Side-chain changes in an antibody Fv designed against a tRNA methyltransferase

Target, a tRNA methyltransferase from Vulcanibacillus modesticaldus (possibly a single domain): MNSKLNPITRKFVNQRINTITPAELINLANQYHIPLSIEEAVNIIRILRKEKINIANKHQIMRLIKKIEKVVPPKTFKKIINLLKQF

Starting Fv: VH: EVQLLESGGGLVQPGGSLRLSCAASGFTFSDTEMAWVRQAPGKGLEWVSRININGSYTHYADSVKGRFTISRDNSKNTLYLQMNSLRAEDTAVYYCAGDELKDGDDDLNLGTGALDHWGQGTLVTVSS VL: DIQMTQSPSSLSASVGDRVTITCRASQSISTLLAWYQQKPGKAPKLLIYKASTLQTGVPSRFSGSGSGTEFSLTISGLQPDDFATYYCQQTLNEPYTFGQGTKVEIK

Computed backbone of the complex, before any changes:
Amino acid sequence: MNSKLNPITRKFVNQRINTITPAELINLANQYHIPLSIEEAVNIIRILRKEKINIANKHQIMRLIKKIEKVVPPKTFKKIINLLKQF
Amino acid sequence: EVQLLESGGGLVQPGGSLRLSCAASGFTFSDTEMAWVRQAPGKGLEWVSRININGSYTHYADSVKGRFTISRDNSKNTLYLQMNSLRAEDTAVYYCAGDELKDGDDDLNLGTGALDHWGQGTLVTVSS
Amino acid sequence: DIQMTQSPSSLSASVGDRVTITCRASQSISTLLAWYQQKPGKAPKLLIYKASTLQTGVPSRFSGSGSGTEFSLTISGLQPDDFATYYCQQTLNEPYTFGQGTKVEIK
């Protein structure tokens, strides 16, 4: 998904991932049937806010995914991974 | 011991600019998320801005967005607030503050948002 | 923005009293709430974070409780050093807004 996006769509996704709030993340995750608790969403966002994210950087994204695994339940993490595989 | 020392406050005319500095010591500044909090005379606390440990993420209260810029220099253990287009309502004591508290796994180095380190503040007065 | 409403605005109490200050959030913030103490002419001091975790060096007579939208700070056995203004703060979403403050005065 990340490396196949056109430059305009990639710029938009990068802007959103670098600015998204916990409340917005909860709403987005619900649209994909991945319910997040408030605490889980806060922890994910705090991981994302520690660095500037470029979705084309596969090494960065893989490292972030490993950190997110530590802050969500295993069933939630599996749903996240399955969603990311669709893109 | 932990110290945060603000400087750069003073009297300035509306529309003017000031740059606040905050010198940090006694803790690991480069691992600490930093914030500015202000307090108008006789009023409560107002969150102004925060910055992550390397400066790649900043956020501002709507009342100052576009006029204030938070920055840090980890090699100098210093936090900054550049204040432009100052208004009378910006008159306040400005506190430098830090979140050295960690939540969850130590490898994640996540802050809590709560402020456990505070300076004594510097007064900014915006008056004709 | 998440609005934080404290009550009461002020209270009078005697040394040895049990006092309770409440803080209400305009939306659920889970347990992401901090309490601060501020004395005149001084910087705020963190007392409690994550609703109920006592900061190092804070006396055990301070306690915090609550989750969701309703939170309390309790001082059991008020001491002369505790006469101050107290603020809550939510740490869910920026801006990390404060309550308006509660002044605790000697009776």

The site is largely helical. It combines nonpolar residues (Pro22, Ala23, Ile26, Ile38, Val42, Ile47, Val71) with a basic group (Arg46, Arg49, Lys50, Lys52, Lys67, Lys70) and the acids Glu39 and Glu51. In the starting design, CDR-H2 lies by Arg49, CDR-H3 runs from Arg46 and Lys50 across to Lys70, and the light chain covers Ile38 and Val42.

Binder residues carry the prefix H: (heavy) or L: (light), and target residues have none. Numbering is sequential along each chain. Each step is compared with the parent sequence, the best design up to that point. All structures and binding effects are model predictions, and experiments might show otherwise.

Step 1. The H:Asn52Gln + H:Gly111Tyr variant is predicted to be a far weaker binder than the parent sequence. In the parent, H:Asn52 of CDR-H2 hydrogen-bonds to the Arg49 backbone, and the backbone of H:Gly111 in CDR-H3 bonds to Arg46. The variant cannot be placed reliably on the target. A longer amide may overshoot its partner, or the tyrosine ring may lack room, but the two effects cannot be separated. Neither change is kept.

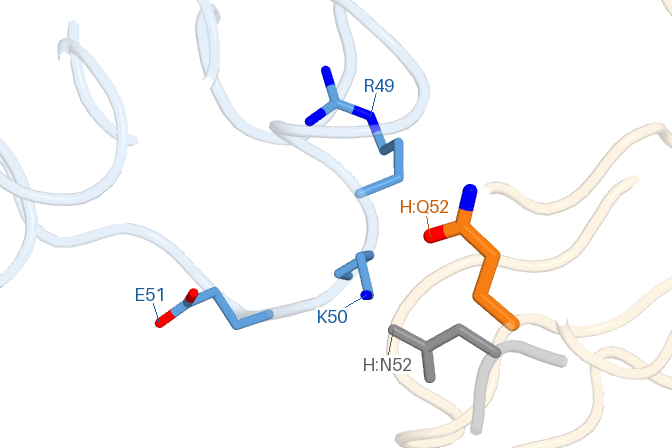
H:Asn52Gln near Arg49, Lys50 and Glu51, with the old side chain in gray, the new one in orange and target residues in blue. Here and below, any dashes link polar atoms that lie close in one sampled model; the text follows the consensus of the predictions, so the two can differ.

Step 2. The H:Asn54Asp + H:Ser56Trp double change greatly boosts predicted affinity for the target. H:Ser56, in CDR-H2, only grazes Lys50, Glu51 and Lys52, whereas the tryptophan packs against Asn18, Arg49, Glu51 and Lys52. An indole is well suited to lying along such long side chains. H:Asp54 remains peripheral, brushing Glu51 as well as Lys50, and H:Leu110 gains contact with Asn43. The tryptophan is the likelier contributor, although it is not tested alone. Both changes enter the parent sequence.

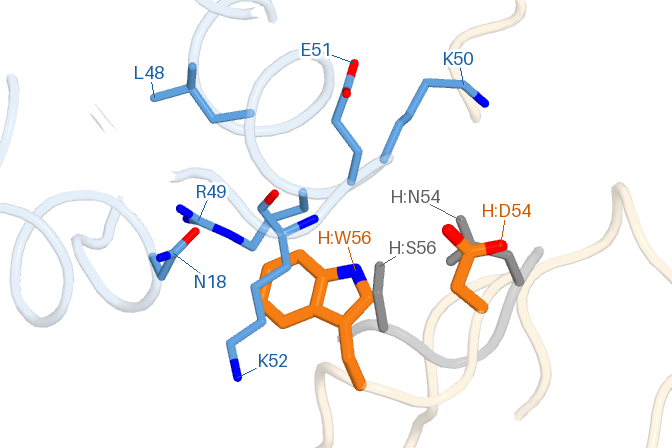
H:Asn54Asp + H:Ser56Trp with Asn18 and the stretch from Leu48 to Lys52.

Step 3. H:Leu110Arg is classified by the model as strongly affinity-reducing. The leucine, in CDR-H3, packs against Asn43, Arg46 and Ile47, and with arginine no dependable bound arrangement emerges. A positive charge is probably a poor substitute for a compact hydrocarbon between an isoleucine and another arginine. The leucine stays.

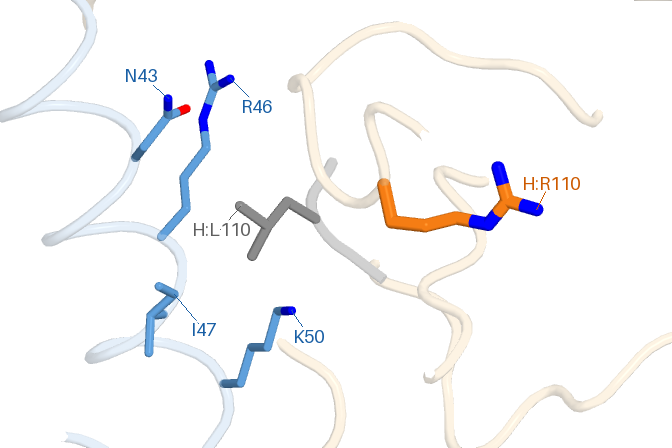
H:Leu110Arg with Asn43, Arg46, Ile47 and Lys50.

Step 4. Consider H:Asn109Gln + L:Ser30Trp, which is expected to worsen binding greatly. In the parent sequence, H:Asn109 bonds to Lys50 through its backbone, while L:Ser30 of CDR-L1 rests on Ile38 and hydrogen-bonds to Glu39. The variant's position on the target is uncertain. Tryptophan removes the hydroxyl and may crowd the helix, though glutamine could also disturb CDR-H3. Both changes are dropped.

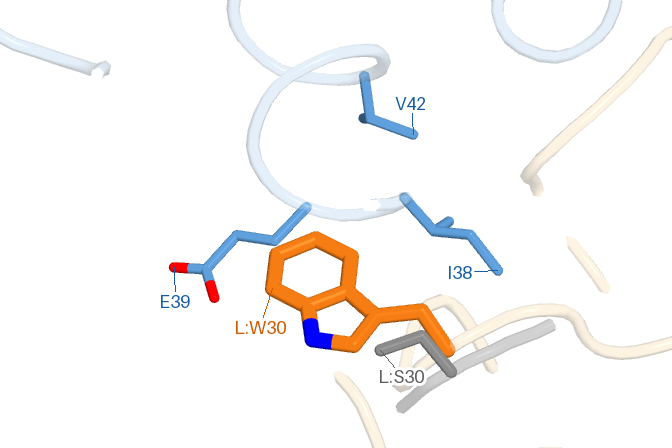
L:Ser30Trp with Ile38, Glu39 and Val42.

Step 5. In this model, H:Trp56Asp + L:Ser30Arg appears to leave the binder much worse at binding the target. No credible complex is obtained, so the new contacts are unknown. Aspartate cannot supply the broad surface that tryptophan lays over Asn18, Arg49, Glu51 and Lys52, and arginine is much longer than the serine beside Ile38 and Glu39. Either could account for the loss, and the parent sequence stands.

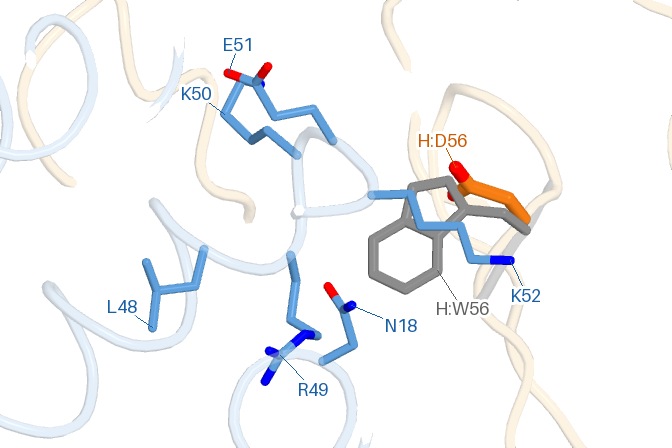
H:Trp56Asp, laid onto the earlier design's pose, with Asn18, Arg49, Glu51 and Lys52.

Step 6. The H:His59Pro variant is predicted to bind about as well as the parent sequence. Neither histidine nor proline makes lasting contact with the target from this CDR-H2 position, which plausibly explains why such a different residue is tolerated. The change is not carried forward.

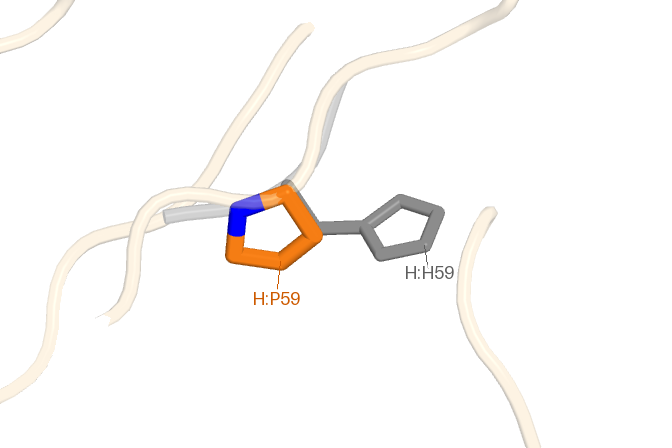
H:His59Pro, with no target residue close enough to be drawn.

Step 7. The L:Ser30Lys change severely compromises predicted affinity. The serine's contacts with Ile38 and Glu39 give way to a complex that cannot be modelled with confidence, even though lysine could in principle pair with the glutamate. This single change shows that position L:30 is sensitive on its own. Together with the tryptophan and arginine variants, it suggests that a small side chain matters more here than a complementary charge. The serine is retained.

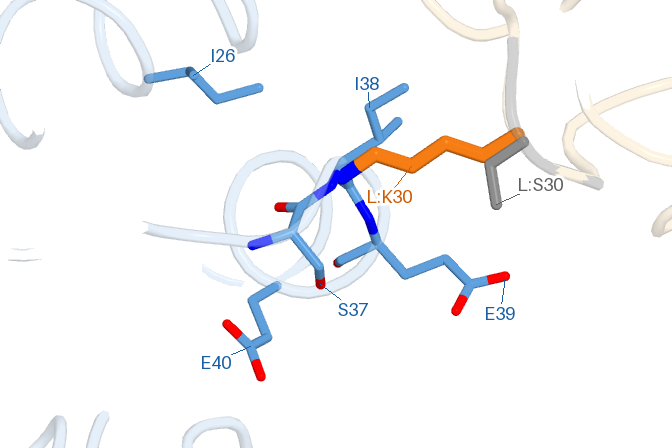
L:Ser30Lys, laid onto the earlier design's pose, with Ile26, Ile38, Glu39 and Glu40.

Step 8. H:Asp105Tyr falls in the affinity-reducing class by prediction. This CDR-H3 aspartate forms a salt bridge with Lys70 in the starting design, although it only skims that lysine in the current parent. Tyrosine packs on Val71 instead. The added nonpolar contact seems not to repay the loss of a negative charge near a basic patch, and the change is set aside.

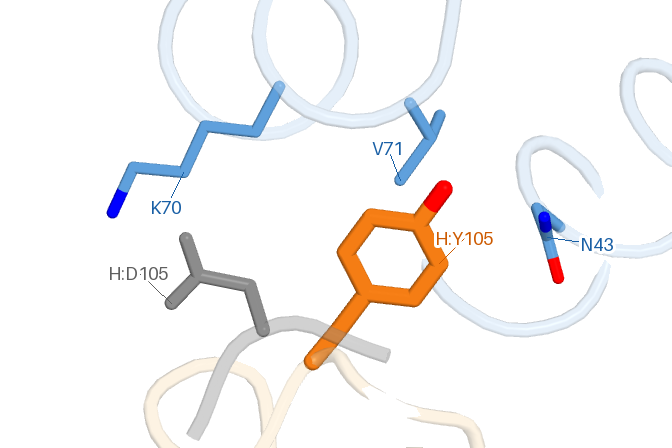
H:Asp105Tyr with Asn43, Lys70 and Val71.

Step 9. Consider H:Ile53Gly, which is expected to leave binding about where it was. The isoleucine, in CDR-H2, makes only glancing contact with Lys50, and glycine makes no steady contact at all. The side chain apparently contributes little to the interface. The parent sequence is unchanged.

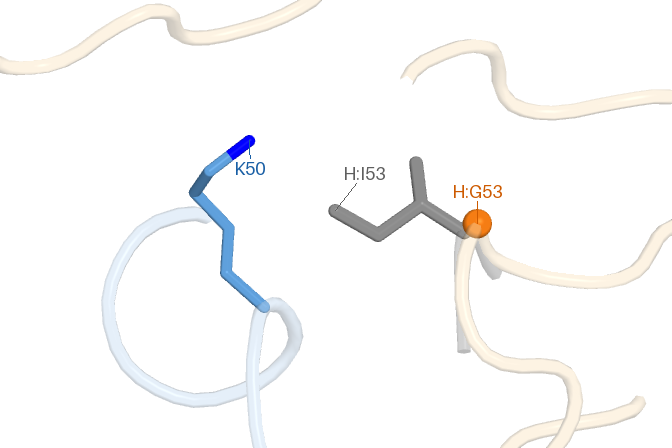
H:Ile53Gly with Lys50.

Step 10. In this model, H:Trp56Ser + H:Leu108Ile appears to make the Fv a much poorer binder. Serine keeps the contact with Lys52 but gives up Asn18, Arg49 and Glu51. In CDR-H3, leucine packs on Lys67 and Lys70, whereas isoleucine packs on Ile47 and Lys70. Because H:Asp54 is still present, the result fits the idea that tryptophan drives the gain in step 2, but the isoleucine may share responsibility. Neither change is adopted.

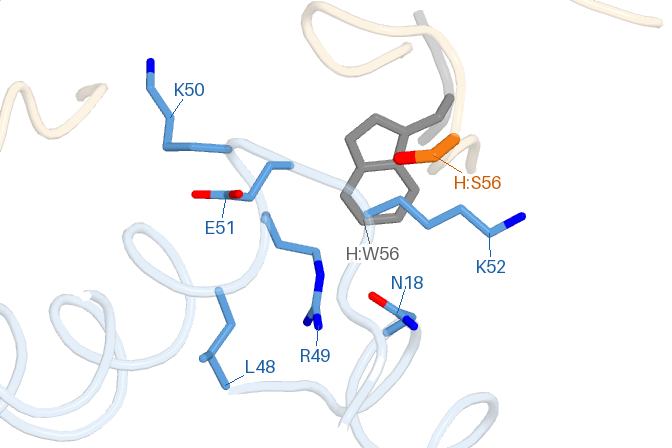
H:Trp56Ser with Asn18, Arg49, Glu51 and Lys52.

Step 11. The L:Thr31Ile + L:Leu32Arg variant is a weaker predicted binder than the parent sequence. In CDR-L1, isoleucine replaces the threonine's hydrogen bond to Glu39 with simple packing. Arginine keeps the leucine's contact with Val42 and adds a salt bridge to Glu39 and a hydrogen bond to Asn43, but it brings its charge close to Arg46. H:Leu110 also loses contact with Asn43. Repulsion and the lost interactions may together outweigh the new bonds. Both original residues remain.

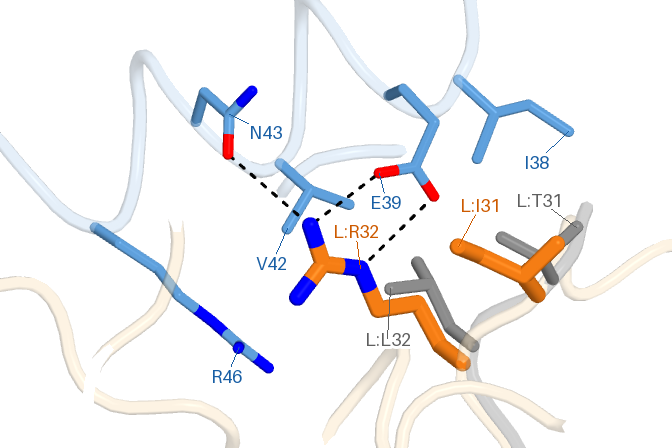
L:Thr31Ile + L:Leu32Arg with Ile38, Glu39, Val42, Asn43 and Arg46.

Step 12. The H:Gly111Ser change raises predicted affinity for the target. Both residues make the same backbone hydrogen bond to Arg46, so the contacts do not explain the gain. Serine is less flexible than glycine and may steady the loop while remaining far smaller than the tyrosine of step 1. It joins the parent sequence.

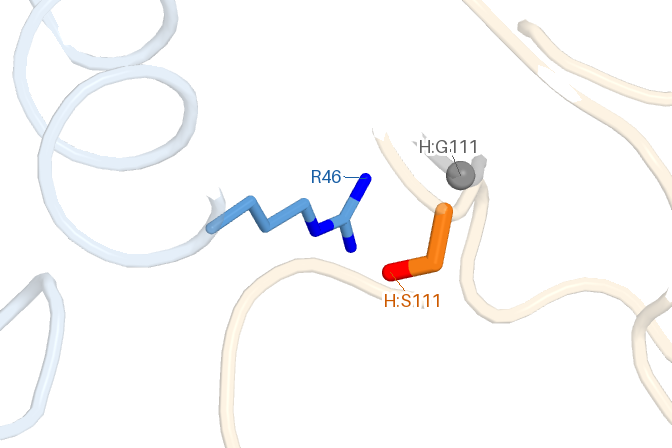
H:Gly111Ser with Arg46.

Step 13. H:Leu110Pro is computed to be strongly affinity-reducing. Proline keeps the contact with Asn43 and reaches Val71, but loses Arg46 and Ile47. The effect spreads: H:Trp56 no longer packs on Arg49 or Glu51, and H:Leu108 leaves Ile47, although H:Ile53 now packs on Lys50. With step 3, this suggests that leucine's shape and nonpolar character help seat the heavy chain. The change is discarded.

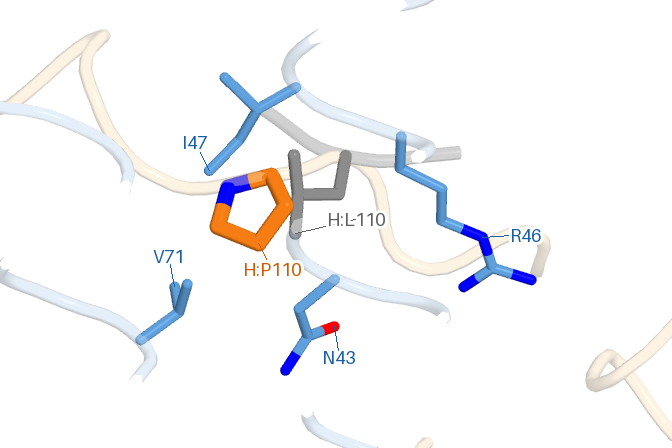
H:Leu110Pro with Asn43, Arg46, Ile47 and Val71.

Step 14. Consider H:Leu108Met, which tends to worsen modelled binding. Leucine in the current parent packs on Ile47, Lys67 and Lys70, and methionine meets the same residues, so the contacts leave the loss unexplained. Leucine's particular branching may fit better than either the flexible methionine or the isoleucine of step 10. It stays in place.

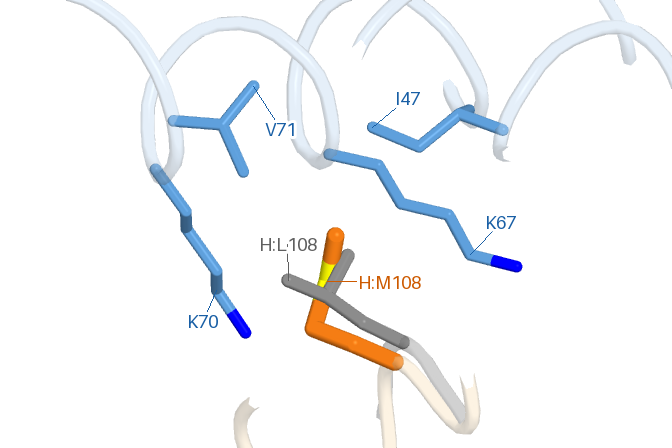
H:Leu108Met with Ile47, Lys67, Lys70 and Val71.

Step 15. In this model, L:Leu92Phe appears to leave the Fv better at binding the target. From CDR-L3, leucine reaches only Ile38, whereas phenylalanine packs on Pro22, Ala23, Ile26, Ile38 and Val42. The neighboring L:Asn93 also comes to rest on Ala23. The ring probably fills a hydrophobic patch that leucine leaves partly uncovered. The change is taken into the parent sequence.

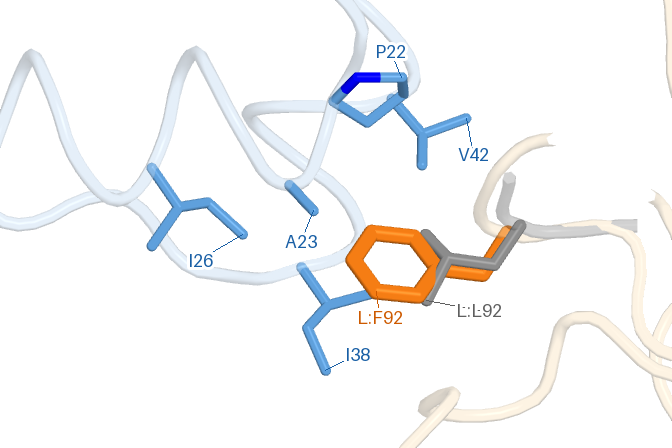
L:Leu92Phe with Pro22, Ala23, Ile26, Ile38 and Val42.

Step 16. The L:Thr91Asn variant is essentially no different from the parent sequence in predicted binding. This CDR-L3 position bonds to Arg46 through its backbone, and asparagine preserves that bond, presumably because it does not depend on which small polar side chain is present. The threonine is kept.

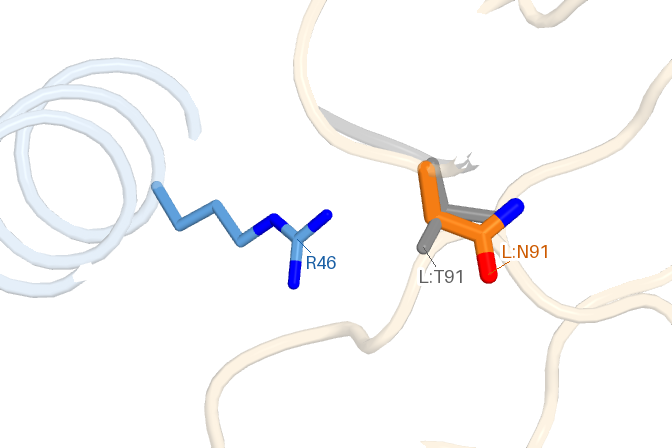
L:Thr91Asn with Arg46.

The best design overall is that of step 15, which carries H:Asn54Asp + H:Ser56Trp + H:Gly111Ser + L:Leu92Phe. It is predicted to bind far better than the starting Fv, and its interface is modelled with confidence.

Final Fv: VH: EVQLLESGGGLVQPGGSLRLSCAASGFTFSDTEMAWVRQAPGKGLEWVSRINIDGWYTHYADSVKGRFTISRDNSKNTLYLQMNSLRAEDTAVYYCAGDELKDGDDDLNLSTGALDHWGQGTLVTVSS VL: DIQMTQSPSSLSASVGDRVTITCRASQSISTLLAWYQQKPGKAPKLLIYKASTLQTGVPSRFSGSGSGTEFSLTISGLQPDDFATYYCQQTFNEPYTFGQGTKVEIK

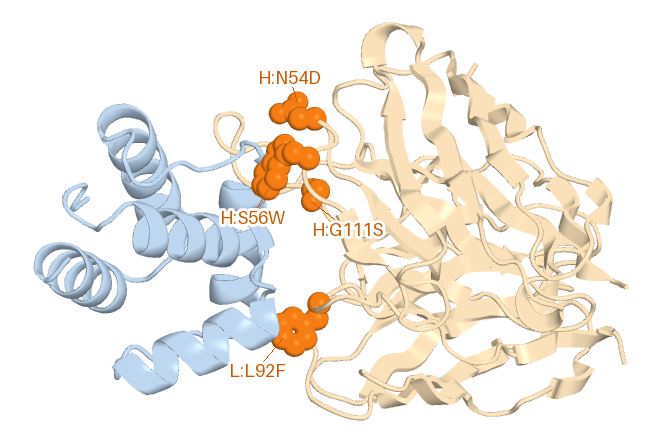
The whole final complex, with the target in pale blue, the binder in pale orange and the side chains that differ from the start as orange spheres.

For this target, the predictions favor aromatic rings at two places: tryptophan at H:56, over Asn18, Arg49, Glu51 and Lys52, and phenylalanine at L:92, on the hydrophobic patch around Ile26 and Ile38. They favor leucines at H:108 and H:110 against Ile47 and its neighbors. Arg46 is held by the backbones of H:111, H:112 and L:91, with serine preferred to glycine at H:111.

Around this core, the favored design keeps H:Asp105 and H:Asp107 in salt bridges with Lys70, H:Asn52 and H:Tyr57 at Arg49, and the H:Asn109 backbone at Lys50. In the light chain, the small hydroxyl side chains of L:Ser30 and L:Thr31 bond to Glu39, and L:Leu32 covers Val42. Positions H:53, H:59 and L:91 tolerate the changes tried without benefiting from them.

The predictions argue against long or bulky side chains at L:30, new positive charge near Arg46, proline at H:110, and exchanging the acid at H:105 for a ring. Even a conservative replacement of H:Leu108 is disfavored.